# Fitting an antibody Fv to a helical site on a DUF342 protein

A helical surface that mixes exposed hydrophobic side chains with charged ones poses a chemical problem: a binder has to cover the former while leaving the latter solvated or paired. The site examined here, on a DUF342 domain-containing protein from Virgibacillus, was such a surface. All structures and binding effects were model predictions, and experiments might show otherwise.

Target sequence: MSLDKENEKKRLELQMKWCEQKDYLLEKINEKLEEMKSIAVYAVEEELSASERQELNEQLNYLKVEVDMLQSQMQPTIH

Starting Fv: VH: QITLKESGPTLVKPTQTLTLTCTFSGFSISSGNALDSWIRQPPGKALEWLASITKKDRKENNPSLKSRLTVTKDTSKNQVVLTMTNMDPVDTATYYCARADADTGGSFAYDIWGQGTLVTVSS VL: DIQMTQSPSSLSTSVGDRVTITCRASQDIGFGFAWYQQKPGKAPKLLIYAADNLQSGVASRFSGSGSGTDFTFTISSLQPEDVATYFCQQYLSLGYTFGQGTKLEIK

This is the structural model for those sequences.
């Protein structure tokens, strides 16, 4: 295998790794968004106390921070 | 060139409130795609995450300490501030601020740390 | 809450030896994993991110491998300046958790 073909193979392998990592991140983001949707649906459908609403709001905020972190890793590096 | 520095009291009495300030130098705290965090390390023990704040001012505290912690960001002073209430001798630790910046580090691992400040809680 | 378990807790070996440290996550964390070096009185220094990516400015004798739940950190040939405590960390989920550390000493 020529040096040019060996370099191209390495470049393609790095691209495959990045795609796999992005797919993993997207899967995790979707899981968090589905969890948030479930909480929101529950809060709309049920008659909740103030204490119960506060606890769910804390869970939603935690999930929002997690989604922010996962989405941030989807961005290209700026250098 | 880019640095973080913790400042605040080094001796605190039990029940008092601790306020620590992390000052950013060499760049704006609003830049990048970053998570800013407070992490502590009791002498000879593991690192423990305390609190984080995102670029969009979303905040989260370690659940085991949740009501004791407040993290805020002051962009005009280029600072992140931690407030921790009801201090106890078990809270004696070195307190670090750290930044994870996906734009500069390529990941959300903590690639920039302050030097740390030892806070002793004693009568 | 994701638990990170390091092994061994301490290790004493000779200059030039190969060092291996392992870390296990209590659940799948994919590649959201890092290794840090901490010398006495100093802040941690990031060595490896995303399980196997060497941080800029870090010596090539350091490497990492693994994904999911089982991760390995290797120093190919121990140098005197590598005496430190090494920590693993997960950063997939908020509530970042660190391993308890491995203290590395030279005989």
């Amino acid at each position: 295998m020529s040096l040019d073909k060996e370099n191209e193979k390495k470049r393609l392998e790095l691209q495959m790794k990045w795609c796999e990592q992005k797919d993993y991140l997207l899967e995790k983001i979707n899981e968090k968004l589905e969890e948030m949707k479930s909480i929101a649906v529950y809060a709309v459908e049920e008659e909740l106390s103030a204490s119960e609403r506060q606890e769910l709001n804390e869970q939603l905020n935690y999930l929002k921070v997690e989604v922010d972190m996962l989405q941030s890793q989807m961005q290209p590096t700026i250098h | 060139q880019i640095t973080l520095k913790e400042s605040g009291p080094t001796l605190v009495k039990p029940t008092q409130t601790l306020t620590l300030t992390c000052t950013f130098s060499g760049f704006s705290i609003s830049s990048g795609n970053a998570l800013d965090s407070w992490i502590r390390q009791p002498p000879g023990k593991a690192l423990e995450w305390l609190a984080s704040i995102t670029k969009k001012d979303r905040k989260e505290n370690n659940p085991s300490l949740k009501s004791r912690l407040t993290v805020t960001k002051d962009t005009s002073k280029n600072q992140v501030v931690l407030t921790m209430t009801n201090m106890d001798p078990v809270d004696t630790a070195t307190y670090y601020c750290a930044r994870a910046d996906a734009d500069t580090g390529g990941s959300f691992a903590y690639d920039i740390w302050g030097q740390g400040t030892l806070v002793t809680v004693s009568s | 809450d994701i638990q990170m378990t390091q092994s061994p807790s301490s290790l004493s070996t000779s200059v030039g030896d190969r060092v291996t440290i392992t870390c296990r996550a209590s659940q799948d964390i994919g590649f959201g994993f890092a290794w840090y070096q901490q010398k006495p009185g100093k802040a941690p220094k990031l060595l490896i991110y995303a399980a196997d990516n060497l941080q800029s400015g870090v010596a090539s004798r350091f490497s990492g491998s693994g994904s999911g739940t089982d991760f390995t950190f290797t120093i190919s040939s121990l140098q005197p300046e590598d005496v430190a405590t090494y920590f693993c960390q997960q950063y997939l989920s908020l509530g970042y958790t660190f391993g308890q550390g491995t203290k590395l000493e030279i005989k």

Residues are numbered sequentially along each chain, without an antibody numbering scheme. In the starting model, light CDR1 lay against target Gln21, Tyr24 and Leu25, while light CDR3 and the heavy loops met the helix running from target Tyr62 to Gln73. Each mutant was made from, and compared with, the best design up to that point, called the parent sequence.

## Heavy Asn33→His, heavy Asp103→Ser and light Phe31→Gln

It would seem that these three changes left predicted affinity far lower, and they were set aside. Heavy Asn33 had hydrogen-bonded to target Ser72, heavy Asp103 had grazed the target's terminal loop, and light Phe31 had covered target Gln21, Tyr24 and Leu25. The mutant could not be placed reliably. Losing aromatic cover was one plausible cause, but no change was isolated.

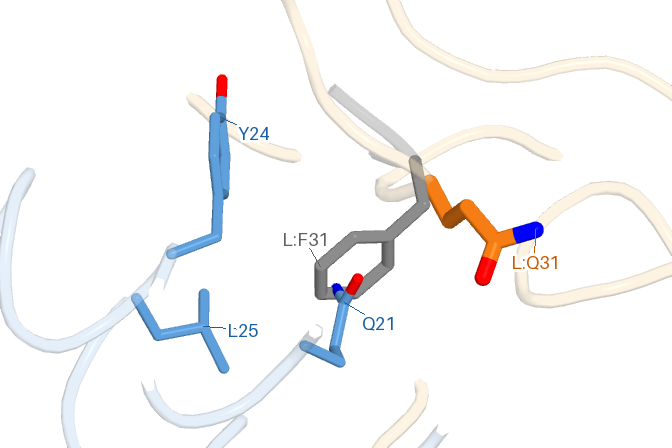
Light Phe31→Gln beside target Gln21, Tyr24 and Leu25, with the old side chain gray, the new one orange and target residues blue. These views use one predicted model apiece and draw its polar contacts as dashes; the text follows the consensus of the predictions, so the two can differ.

## Light Gly32→Leu

The light Gly32→Leu mutant showed greatly improved predicted binding and became the parent sequence. Glycine had made no lasting contact, whereas leucine rested against target Tyr24 and Leu25, and the light Ile29 backbone gained a hydrogen bond to that tyrosine. The new side chain probably filled a gap over a hydrophobic patch.

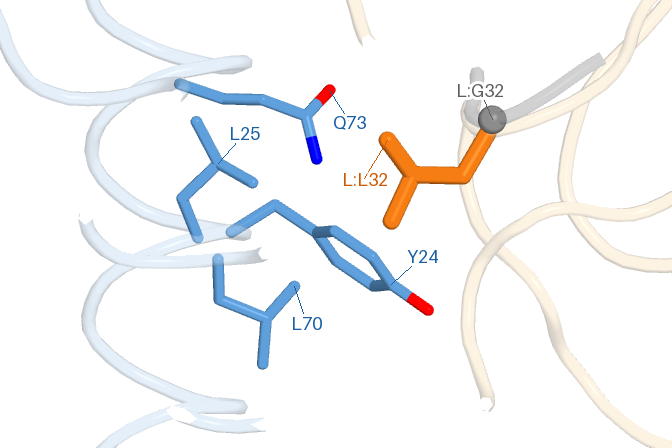
Light Gly32→Leu with target Tyr24, Leu25, Leu70 and Gln73.

## Light Phe31→Gln, Asp52→Glu and Leu92→Phe

The computed effect of this combination on target engagement was a large reduction, so the parent sequence stood. Light Phe31 had covered the patch around target Tyr24, light Asp52 had formed a salt bridge with target Lys17, and light Leu92 had leaned on target Lys28. No dependable model of the new contacts emerged. Both mutants carrying light Gln31 thus fared badly, which cast suspicion on it without proving the case.

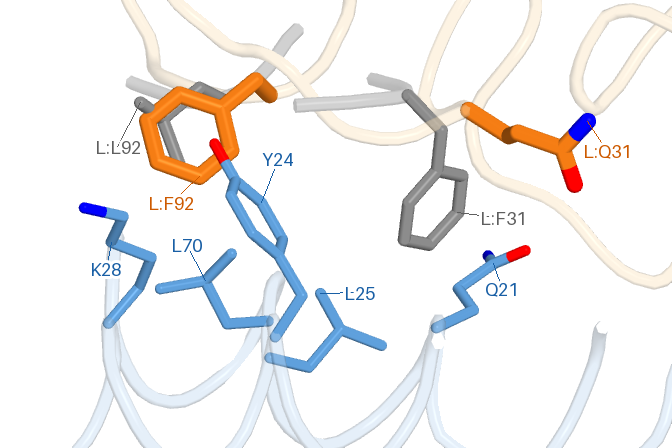
Light Leu92→Phe and Phe31→Gln with target Gln21, Tyr24, Leu25 and Lys28.

## Heavy Lys56→Tyr, Arg58→Tyr and Phe108→Leu

These changes seemed to leave predicted affinity about where it was, and were not kept. Heavy Lys56 and Arg58 both gave up salt bridges to target Asp68, although removing the arginine also relieved a close approach to the like-charged target Lys64, perhaps offsetting the loss. Heavy Tyr58 still met target Val65, and heavy Leu108 held target Met69 and Gln73 but not Ser72.

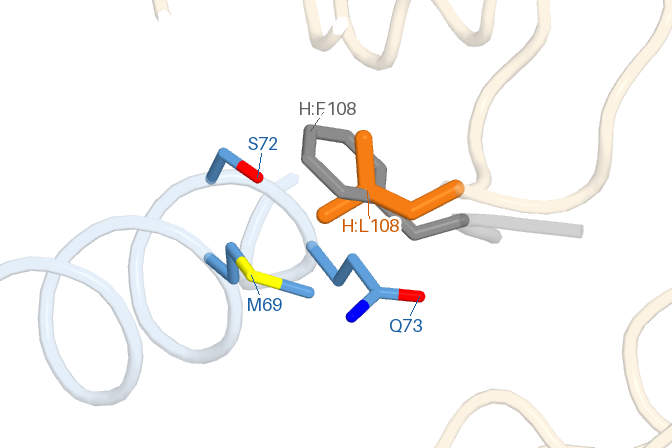
Heavy Phe108→Leu with target Met69, Ser72 and Gln73.

## Light Phe31→Leu

The light Phe31→Leu mutant showed reduced predicted binding and was dropped. Phenylalanine had spanned target Gln21, Tyr24 and Leu25, while leucine reached only Gln21. Hydrophobicity alone appeared insufficient here, and the breadth of the ring probably mattered.

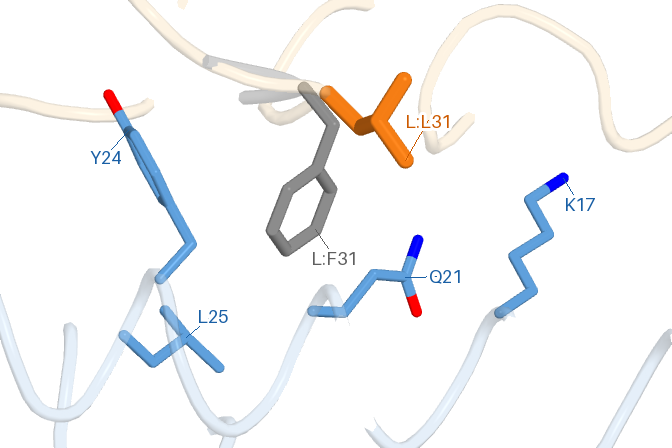
Light Phe31→Leu with target Lys17, Gln21, Tyr24 and Leu25.

## Light Leu92→Asp

With light Leu92→Asp, modelled engagement fell below that of the parent sequence, which was retained. Packing against target Lys28 gave way to a salt bridge with it and a hydrogen bond to target Tyr24. Those bonds may not have repaid the cost of stripping water from a carboxylate and losing nonpolar contact.

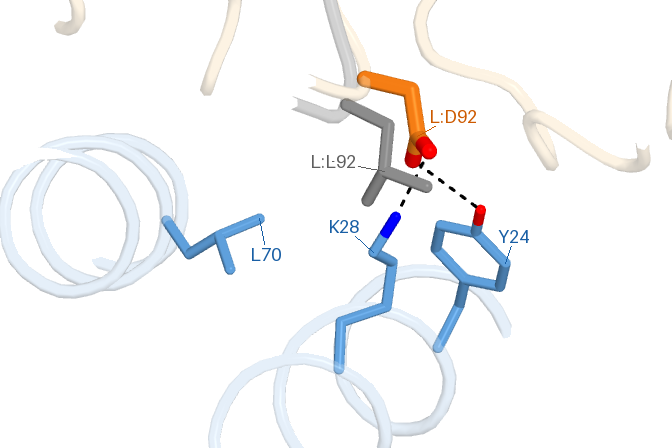
Light Leu92→Asp with target Tyr24, Lys28 and Leu70.

## Heavy Lys59→Val, heavy Asp103→His and light Ile29→Trp

This trio appeared to leave expected affinity far lower and was discarded. Heavy position 59 lost a glancing contact with target Val65, and heavy position 103 stayed at the fringe of the target's terminal loop. Light Trp29 preserved the backbone hydrogen bond to target Tyr24, but light Leu32 came off that ring, hinting at a disturbed light CDR1.

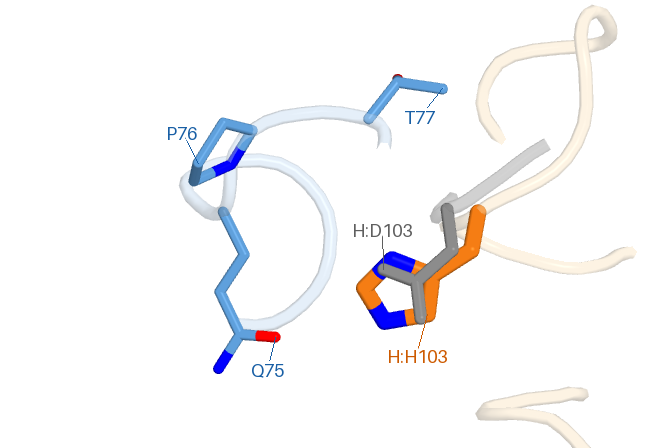
Heavy Asp103→His with target Gln75, Pro76 and Thr77.

## Light Ile29→Trp

The single light Ile29→Trp mutant showed sharply reduced predicted binding and was not kept. Its backbone bond to target Tyr24 disappeared, as did the contact of light Leu32 with that ring and the bond from light Gly95 to target Tyr62. This change could therefore have accounted for the preceding result. Since isoleucine had bonded through its backbone, the bulky indole may have acted indirectly, by distorting the loop.

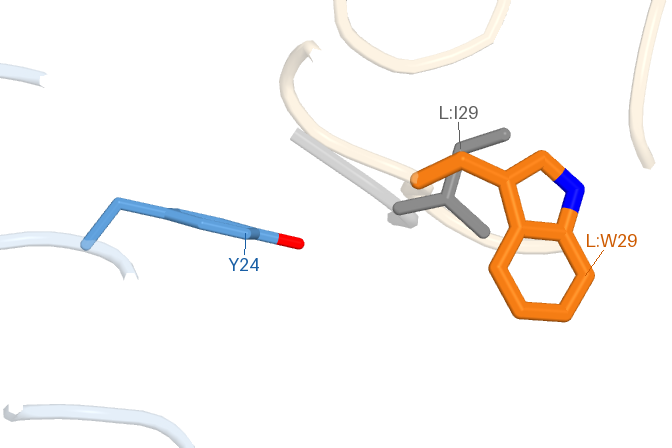
Light Ile29→Trp with target Tyr24.

## Light Gly95→Pro

The predicted effect of light Gly95→Pro was improved engagement, and it joined the parent sequence. Proline lost glycine's backbone hydrogen bond to target Tyr62, and the bond from light Ile29 to target Tyr24 also went. Meanwhile heavy Thr54 gained packing and a hydrogen bond with target Asp68, and light Tyr91 settled against target Gln73. Proline may have stiffened light CDR3 in a shape that seated both chains better.

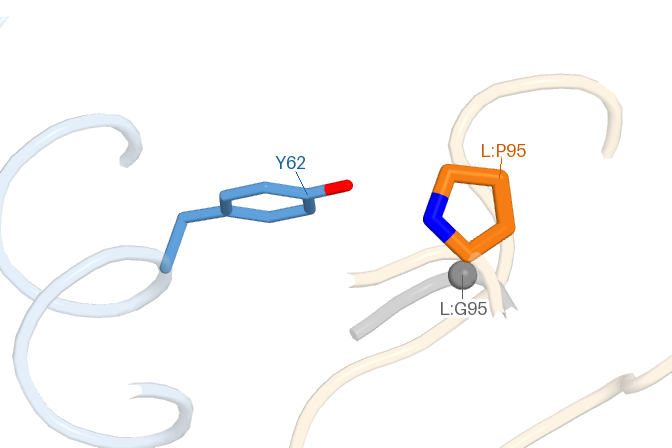
Light Gly95→Pro with target Tyr62.

## Heavy Lys56→Tyr, heavy Phe108→Leu and light Gly30→Ser

It would seem that these changes left computed affinity much as before, and the parent sequence stayed. Heavy Tyr56 replaced a salt bridge to target Asp68 with packing, and light Ser30 similarly replaced a backbone hydrogen bond to target Tyr24. Heavy Leu108 reproduced the contacts of phenylalanine. The exchanges may have been roughly even.

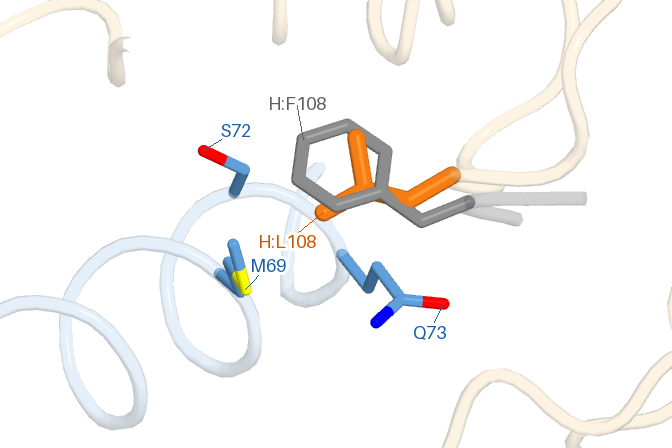
Heavy Phe108→Leu beside target Met69, Ser72 and Gln73.

## Light Tyr96→Leu

The light Tyr96→Leu mutant showed essentially unchanged predicted binding and was not adopted. Tyrosine had pressed on target Met69, which leucine only brushed. Heavy Leu35, heavy Phe108 and light Leu94 probably covered that methionine well enough.

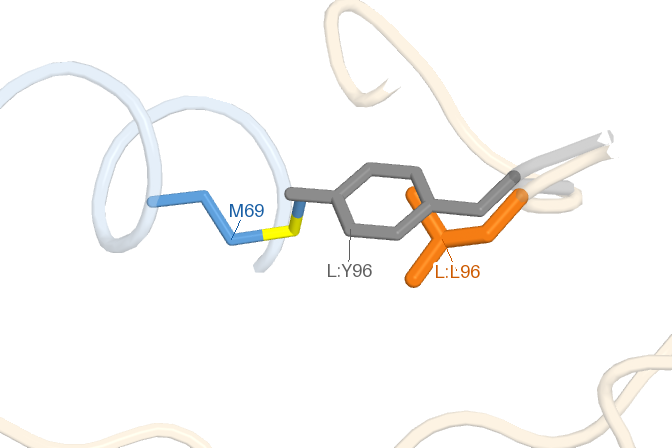
Light Tyr96→Leu with target Met69.

## Heavy Phe108→Leu

With heavy Phe108→Leu alone, modelled engagement was comparable to that of the parent sequence, which remained in place. Leucine kept the packing on target Met69 and Gln73 and the backbone bond to Gln73. Contact with target Ser72 was lost, along with a hydrogen bond to it from heavy Asn33. An aromatic ring seemed dispensable here.

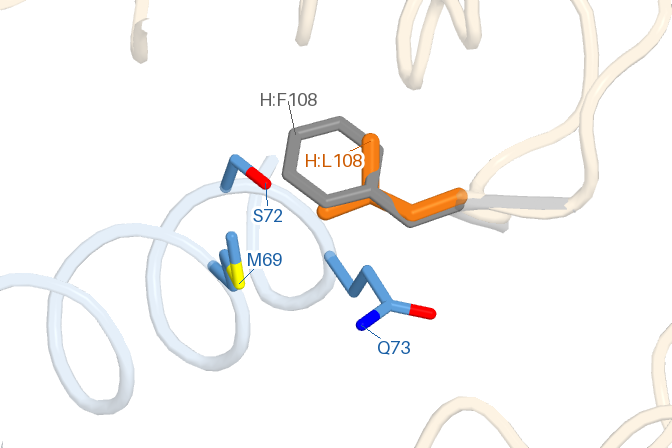
Heavy Phe108→Leu and target Met69, Ser72 and Gln73.

## Light Tyr91→His

Light Tyr91→His appeared to leave predicted affinity lower and was rejected. Tyrosine had lain against target Gln73, but histidine scarcely reached it, and heavy Phe108 lost its backbone bond to the same residue. New contacts between heavy Asp103 and target Thr77 evidently did not compensate. The larger ring may have supported both chains around the glutamine.

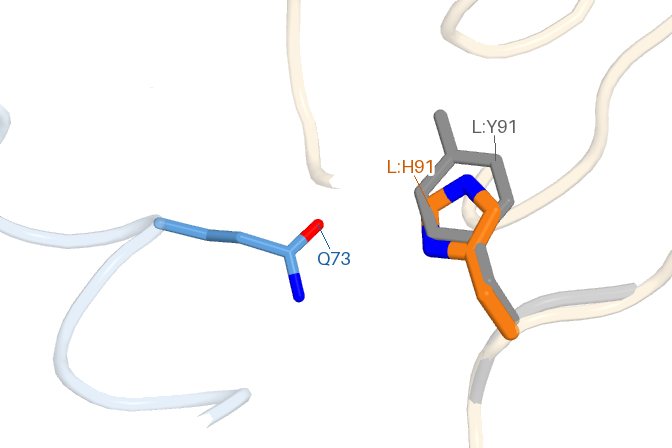
Light Tyr91→His with target Gln73.

## Heavy Lys56→Asn

The heavy Lys56→Asn mutant showed about the same predicted binding and was not carried forward. A hydrogen bond replaced the salt bridge to target Asp68. Together with the tyrosine mutants, this suggested that the position did not need a positive charge.

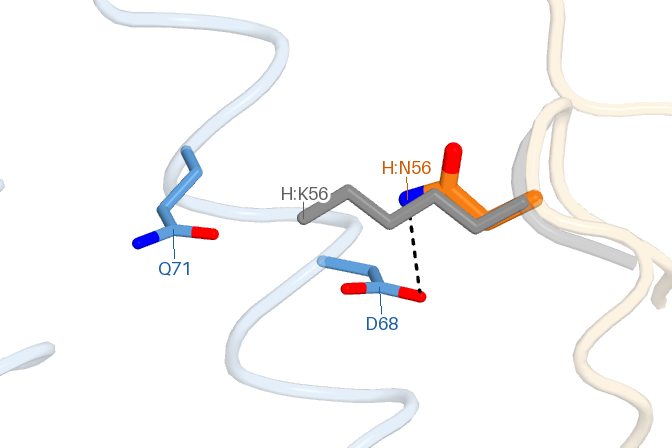
Heavy Lys56→Asn with target Asp68 and Gln71.

## Heavy Gly105→Asn, heavy Phe108→Leu and light Tyr96→Leu

The computed effect of these changes was improved engagement, and all three entered the parent sequence. Heavy Asn105, like glycine, only skimmed target Thr77. Heavy Leu108 retained target Met69 and Gln73, while light Leu96 largely withdrew from that methionine. The contacts did not explain the gain. Each leucine had been neutral alone, leaving either the asparagine or the combination as a possible cause.

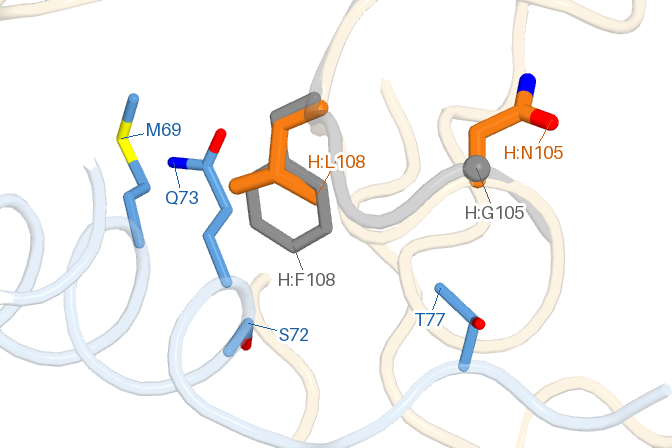
Heavy Phe108→Leu and Gly105→Asn with target Met69, Ser72, Gln73 and Thr77.

## Heavy Lys55→Asp

It would seem that heavy Lys55→Asp left predicted affinity roughly where it was, so lysine stayed. It had only grazed target Ser72, whereas aspartate sat near the like-charged target Asp68. Solvent may have screened the repulsion.

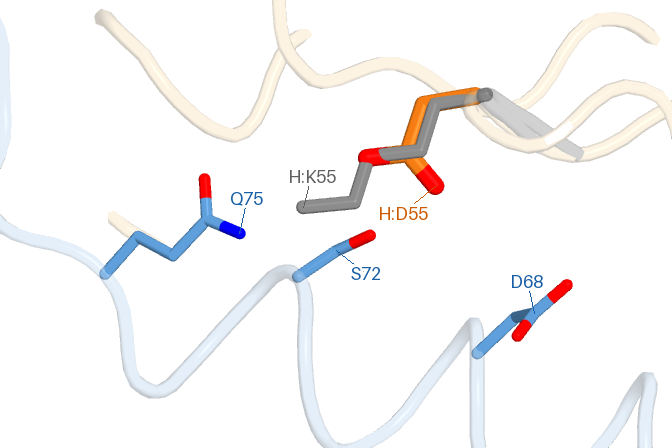
Heavy Lys55→Asp with target Asp68, Ser72 and Gln75.

## Light Gly32→Leu, Gly95→Pro and Tyr96→Leu with heavy Gly105→Asn and Phe108→Leu

The best design overall carried these five changes. It was predicted to bind far better than the starting Fv, with a confidently modelled interface.

Final Fv: VH: QITLKESGPTLVKPTQTLTLTCTFSGFSISSGNALDSWIRQPPGKALEWLASITKKDRKENNPSLKSRLTVTKDTSKNQVVLTMTNMDPVDTATYYCARADADTNGSLAYDIWGQGTLVTVSS VL: DIQMTQSPSSLSTSVGDRVTITCRASQDIGFLFAWYQQKPGKAPKLLIYAADNLQSGVASRFSGSGSGTDFTFTISSLQPEDVATYFCQQYLSLPLTFGQGTKLEIK

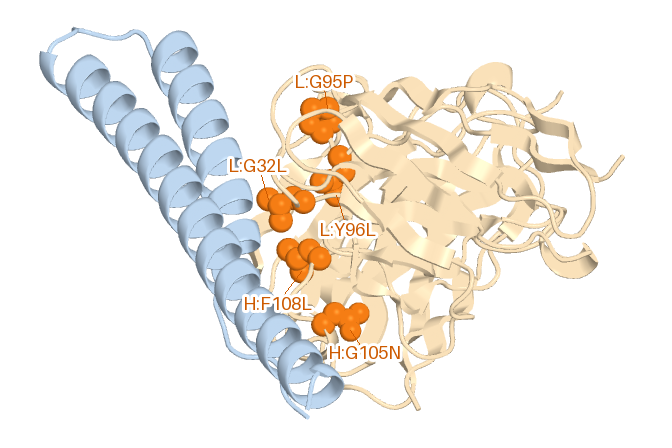
The whole final complex, with the target pale blue, the binder pale orange and side chains that differ from the start as orange spheres.

The predictions favored broad hydrophobic cover of target Tyr24 and Leu25, supplied by an aromatic ring at light 31 and leucine at light 32. In light CDR3 they favored tyrosine at 91 against target Gln73, leucine at 92 against target Lys28, and proline at 95. Heavy 108 accepted either phenylalanine or leucine over target Met69. Light Leu94 and heavy Leu35 also covered that methionine but were never varied, and the salt bridge from light Asp52 to target Lys17 was never tested alone.

Charge at heavy 55 and 56 mattered little to predicted binding. The models argued against a smaller or polar residue at light 31, tryptophan at light 29, histidine at light 91, and trading the nonpolar contact at light 92 for a carboxylate, even one that formed a salt bridge.